Designing a nanobody against a manganese transport regulator

The target is the manganese transport regulator from Actinomycetaceae: MGLSASHEDYLRAIWKLGEWQEKPVTPGDLTRTLGLSPSTVSEGVQRLVSMGLVRHARYGNISLTEAGRDEAARMVRIHRLIETGLMTIFGYSWDEVHDEAEHLEHAVSATFVERLDAALGHPRHDPHGDPIPRPDGSLPEDENAVSLGSLGPGEAGVVHRVDDADSAVLKELAGIGLVPGARVSVADVKRGLGLMRVSTPQTSADISLSVADAVSVTH

The starting nanobody, numbered sequentially along its chain, is: EVQLVESGGGVVQPGRSLRLSCAASGFTFQISVMHWVRQAPGKGLEWIGWIFMYGQTNYNPSLKSLVTISRDDSTNTLYLQMNSLRAEDTAIYYCARGGGGLLLSLIDYWGKGTLVTVSS

Structure prediction before any mutation:
Amino acid sequence: MGLSASHEDYLRAIWKLGEWQEKPVTPGDLTRTLGLSPSTVSEGVQRLVSMGLVRHARYGNISLTEAGRDEAARMVRIHRLIETGLMTIFGYSWDEVHDEAEHLEHAVSATFVERLDAALGHPRHDPHGDPIPRPDGSLPEDENAVSLGSLGPGEAGVVHRVDDADSAVLKELAGIGLVPGARVSVADVKRGLGLMRVSTPQTSADISLSVADAVSVTH
Amino acid sequence: EVQLVESGGGVVQPGRSLRLSCAASGFTFQISVMHWVRQAPGKGLEWIGWIFMYGQTNYNPSLKSLVTISRDDSTNTLYLQMNSLRAEDTAIYYCARGGGGLLLSLIDYWGKGTLVTVSS
């Protein structure tokens, strides 16, 4: 089924927001994520509702229907495979892959995606730790993960995923070793100042709690 | 500065196994794509495979059953395990960093290499 690039962007954004937040997705979340006006988002969501891909509750909540979830999973798979290929095949940096994948994801054919997956050795995770949906839309088995920002002093974990929305944040994280697979421990939390002191094998650093919330960890 | 230092090479008898190491420094190892590449005497470069985050690997199909690449992100060390070595596995083995494992020209840093000689 051929969806417009705009519809595909909405579906992938709804999926991504649901991965990172427990609260329901709202039109405001989409406005911020897609960089569109509120009226443009409202029209886009209405079109997706009419297509049977999205539900929009009267209280502002947005969710995927079963059909919407299938289409979102397809787009998420394409995006995450492209990110992986850009880094492993073409030498893009960790912080560059997201923007390029957004440009490419709407143009590729199913044949290209299948051959990319095979050429990459059927990866299960992308450069930021995000699970890559299988062709049937299923995910690799999830581990219970929590926000780094929710940990207290003396707690530790292994970085599971990082939010790839902001390339400047990704550069900061790489610079201090807060990358998927790395061990991290929390030395101190000063919530009144919005800061957390963390230690990685690479260094010890103060990070903002907003940066800490871009990182998920497992125990 | 980026440094890649291979070790573990030497003379080994056919049929034996050998594990090579590569000590990495000067960059964020955990998110880097790391490669092993070899060059037999008088031959061109042959890509062995890459390893990516979470231990995800991809191998040259002709070598896939003979080798295993692994990494230890706590010590910034890359490993190549080679089994059932044969005389044709005699080569200089290089550790390398960068994207483009299929396009070796896109690798941006190479180690000095370590020589493995398989002979009786």

All structures and binding changes here come from a computer model's assessment of predicted interfaces, not from measurement.

What do the binder substitutions M53→I and N58→G do together? They are predicted to impair binding, so the starting design remains the incumbent, the best so far. M53 rests against target P127 and P180, and N58 hydrogen-bonds to the backbone of target A119. The variant cannot be placed reliably, and neither change can be singled out.

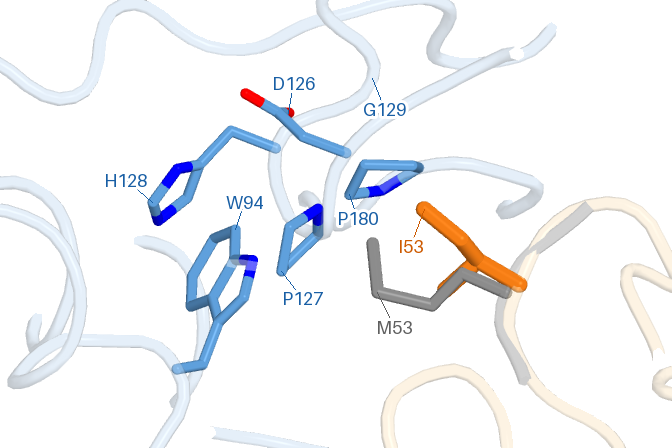
M53→I near target P127 and P180, with the old side chain gray, the new one orange and target residues blue. The close-ups each come from a single predicted structure, whose polar contacts are dashed; the text counts only contacts that most of the models share.

What about N58→V with L102→P? This pair is predicted to improve binding and becomes the incumbent. Binder position 58 trades its hydrogen bond for contact with target L120, while position 102 makes no lasting contact before or after. Pairing valine with a nonpolar leucine plausibly helps, though the proline may contribute indirectly.

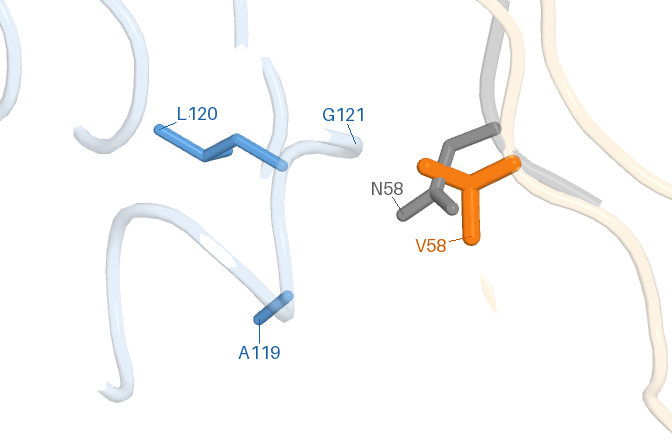
N58→V beside target A119, L120 and G121.

How do T28→H and W50→H fare? Predicted binding is greatly impaired. In the incumbent, T28 bonds to the backbone of target A174 and touches V179, while W50 lies against target T88 and L120. A smaller, more polar ring may replace tryptophan poorly, but the variant's placement is too uncertain to tell.

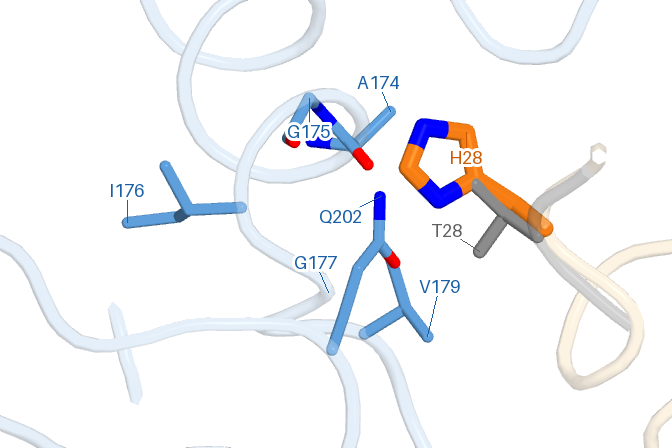
T28→H near target A174 and V179, with the variant laid onto the earlier design's pose.

What follows from F52→Y and G100→L? The model predicts severely impaired binding and finds no dependable arrangement. Binder F52 sits among target T84, M87, T88 and P127, and binder G100 forms backbone hydrogen bonds with target T88 and I89. An added hydroxyl or a new side chain could crowd these close contacts.

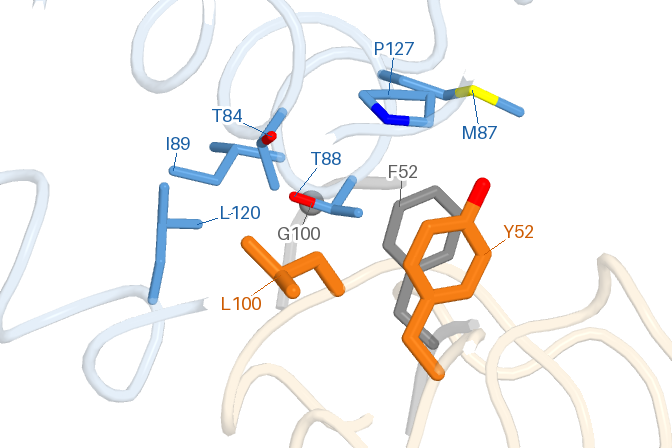
F52→Y and G100→L among target T84, M87, T88, I89 and P127.

And M53→Y alone? It is predicted to impair binding sharply, leaving the binder's position unclear. A rigid aromatic ring may be too bulky for the place methionine occupies beside target P127 and P180.

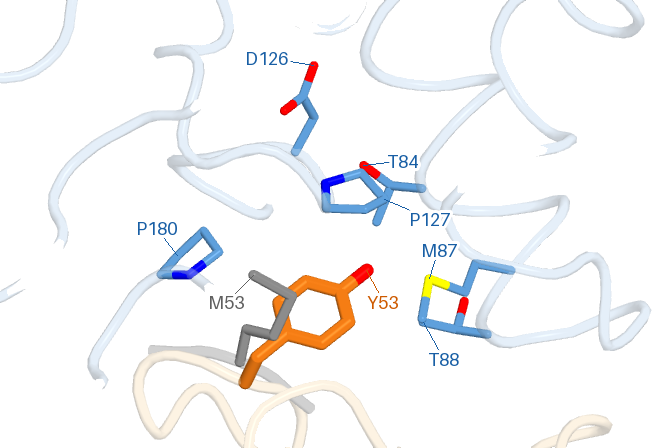
M53→Y near target D126, P127 and P180.

What does F52→M do? Binding is predicted to be impaired. Of the ring's target neighbors, T84, M87, T88 and P127, methionine keeps only T88. Both side chains are hydrophobic, so the broad shape of phenylalanine seems to matter.

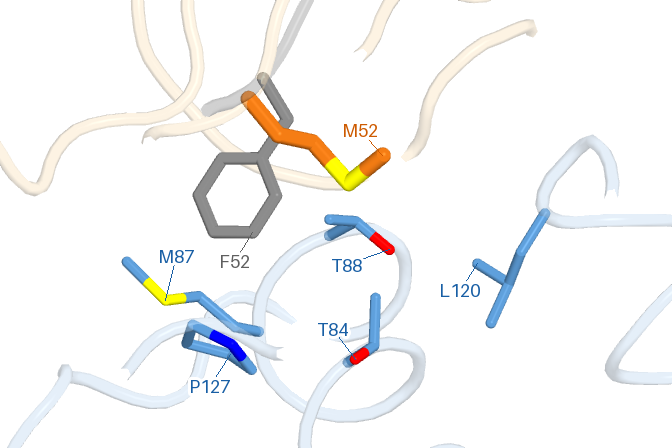
F52→M among target T84, M87, T88 and P127.

How does a round with T28→I and Y54→F turn out? Predicted binding improves, and both substitutions carry forward. Binder I28 touches target A174 instead of bonding to its backbone. Binder F54 loses the bond to the backbone of target H160 but stays against H125, G129 and P180. Nonpolar contact apparently suffices at these sites, though each substitution's share is unknown.

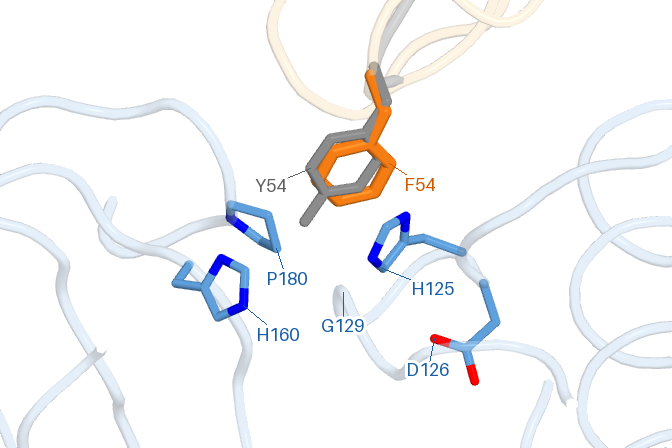
Y54→F beside target H125, G129, H160 and P180.

What happens with I31→L and F54→R? They are expected to impair binding heavily. In the incumbent, I31 meets target W94 and V179, and F54 lies along target H125, G129 and P180. Altered branching or a new charge could disturb these fits, but there is no trustworthy pose to confirm either.

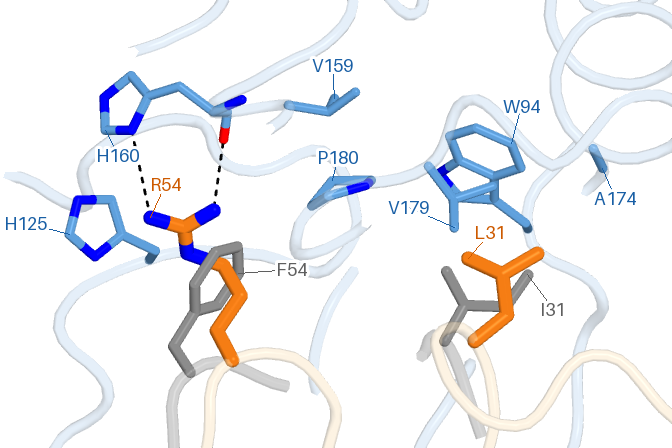
F54→R and I31→L near target W94, H125, H160 and V179.

What of I31→M with F52→H? The computed result is greatly impaired binding, with no reliable placement. Methionine is more flexible than the isoleucine facing target W94, and histidine is more polar than the phenylalanine facing target M87 and P127. Either could be responsible.

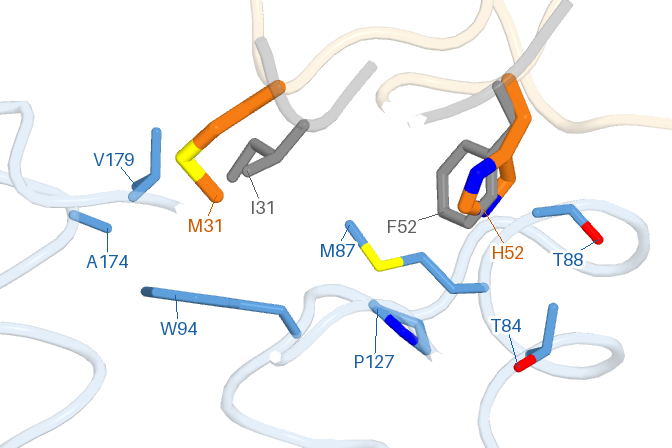
I31→M and F52→H near target M87, T88, W94 and P127.

How does M53→I do by itself? It is predicted to improve binding and joins the incumbent. Isoleucine keeps target P127 and gives up P180. Elsewhere, binder Q30 reaches target A182, binder F54 reaches target H160, and binder Q56 bonds to the backbone of target R124, so the compact side chain may let its neighbors settle. The first round's loss may therefore reflect N58→G, although the surrounding sequence has changed too.

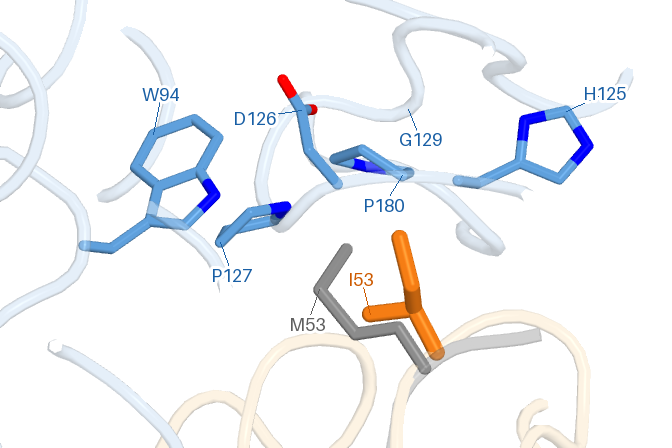
M53→I near target H125, P127 and P180.

What does G100→L do alone? It impairs predicted binding. Leucine touches target T88 and L120, but the backbone bonds to T88 and I89 disappear. Other contacts shift: binder I31 gains target M87 and P180, while binder I28 loses target A174 and binder W50 loses target T88. Glycine probably lets the two backbones approach closely.

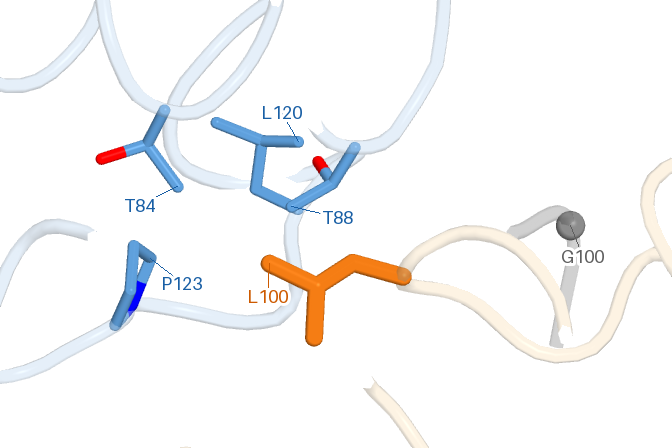
G100→L near target T88 and L120, with the old binder laid onto the new pose.

And I31→L on its own? A large impairment of binding is predicted. Leucine still meets target W94 and V179, while binder Q30 moves from target A182 to V179 and binder F54 loses target H160. These modest shifts hardly explain so large an effect, though isoleucine's exact shape appears important.

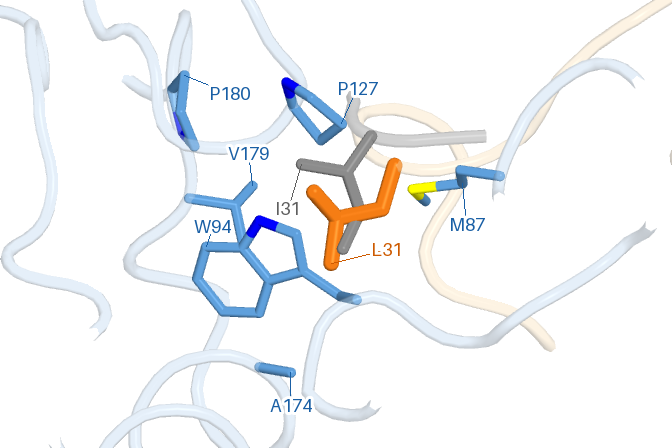
I31→L beside target W94 and V179.

What comes of G99→Y? Predicted binding is essentially unchanged, so the incumbent keeps glycine. G99 only grazes the target, whereas tyrosine lies against target I89, F90 and G91. Added contact does not necessarily bring a gain.

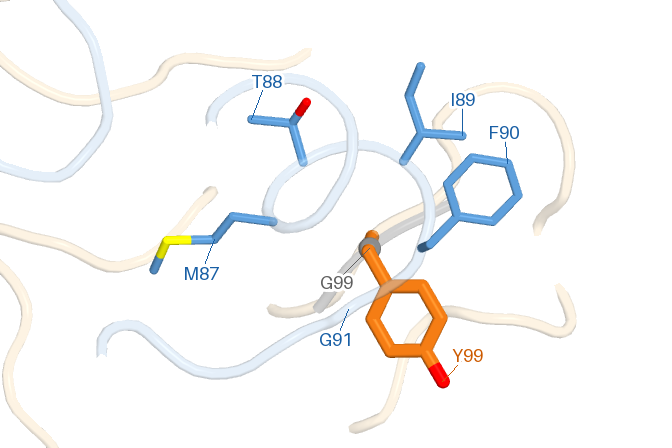
G99→Y beside target I89, F90 and G91.

What is the effect of G55→D with Q56→N? The model predicts improved binding, and both are kept. The shorter N56 still touches target P123 but bonds to the backbone of L120 rather than R124 and H125. Binder position 55 has no stable contact either way, and binder F54 loses target P180. The relocated bond may suit the loop better, but this round does not isolate it.

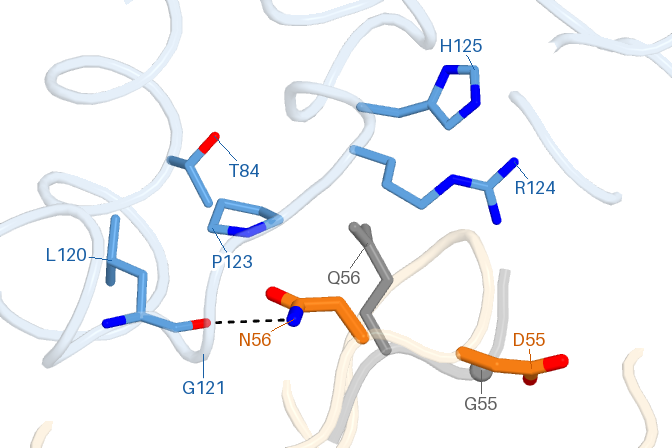
Q56→N and G55→D near target L120, P123, R124 and H125.

How do I53→N and N56→Q compare with the incumbent? They are predicted to impair binding severely. N53 bonds to the backbone of target P127, and Q56 to that of target H125. Binder F54 regains target P180 but loses H160, while binder W50 and F52 lose target L120 and T84, respectively. The new bonds seem not to repay the lost packing.

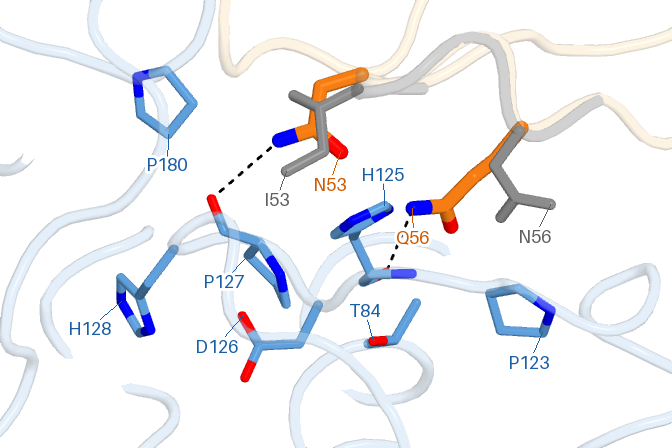
N56→Q and I53→N near target P123, H125 and P127.

What about I28→T with V58→G? Modelled binding is strongly impaired. Threonine restores the bond to target A174, but glycine has no side chain to reach target L120. Binder N56 also loses its bond to L120, and binder F52 loses target T84. Since earlier incumbents tolerate T28, glycine is the likelier cause, though untested alone.

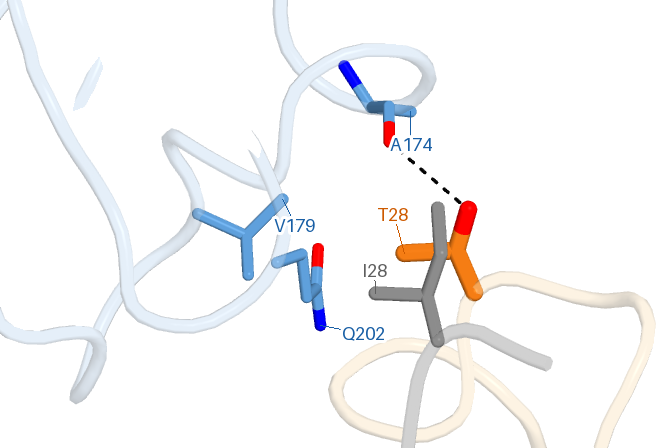
I28→T beside target A174, V179 and Q202.

Where do V58→L and L106→F lead? The pair is predicted to impair binding. Binder position 106 touches target F90 either way. L58, although larger, only brushes target A119, L120 and G121, and binder W50 and N56 both lose their hold on L120. Valine may fit this spot better, but an effect of F106 cannot be excluded.

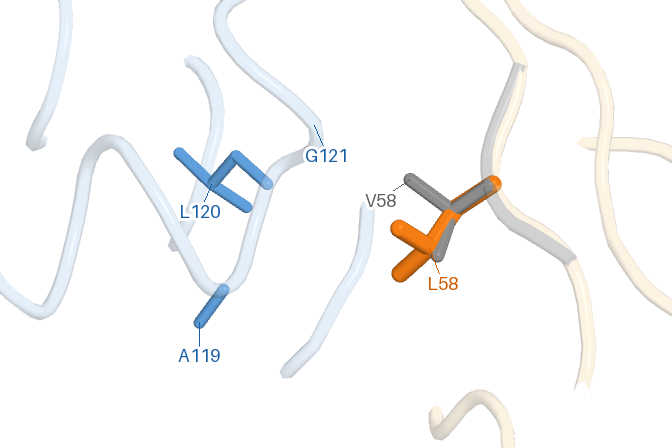
V58→L beside target A119, L120 and G121.

The best design carries T28→I, M53→I, Y54→F, G55→D, Q56→N, N58→V and L102→P, which together are predicted to improve binding greatly over the start, with a confidently modelled interface. Its sequence is: EVQLVESGGGVVQPGRSLRLSCAASGFIFQISVMHWVRQAPGKGLEWIGWIFIFDNTVYNPSLKSLVTISRDDSTNTLYLQMNSLRAEDTAIYYCARGGGGPLLSLIDYWGKGTLVTVSS

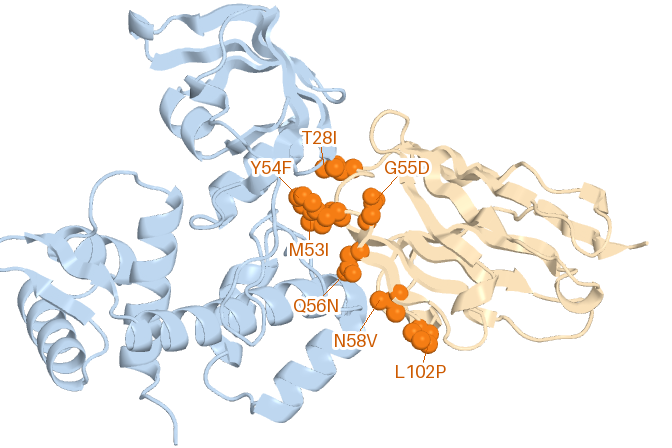
The final complex, with the target pale blue, the binder pale orange and side chains that differ from the start as orange spheres.

Against this target, the predictions favor closely fitted nonpolar side chains supported by hydrogen bonds to the target backbone. In the binder's CDR2, that means W50 against target T88 and L120, F52 among target T84, M87, T88 and P127, and F54 along target H125, G129 and H160. Compact binder residues I53 and V58 suit target P127 and L120, respectively, and binder N56 bonds to the L120 backbone. In CDR1, isoleucine is favored at 31, facing target W94 and V179, and at 28, facing target A174 and V179. In CDR3, G100 pairs with the backbone of target T88 and I89.

Single substitutions argue against leucine at binder positions 31 or 100, methionine at 52 and tyrosine at 53. Paired ones suggest, less certainly, avoiding polar or charged replacements for W50, F52, I53 and F54, and glycine or leucine at 58. Throughout, predicted binding seems to depend more on shape than on added bulk or extra hydrogen bonds.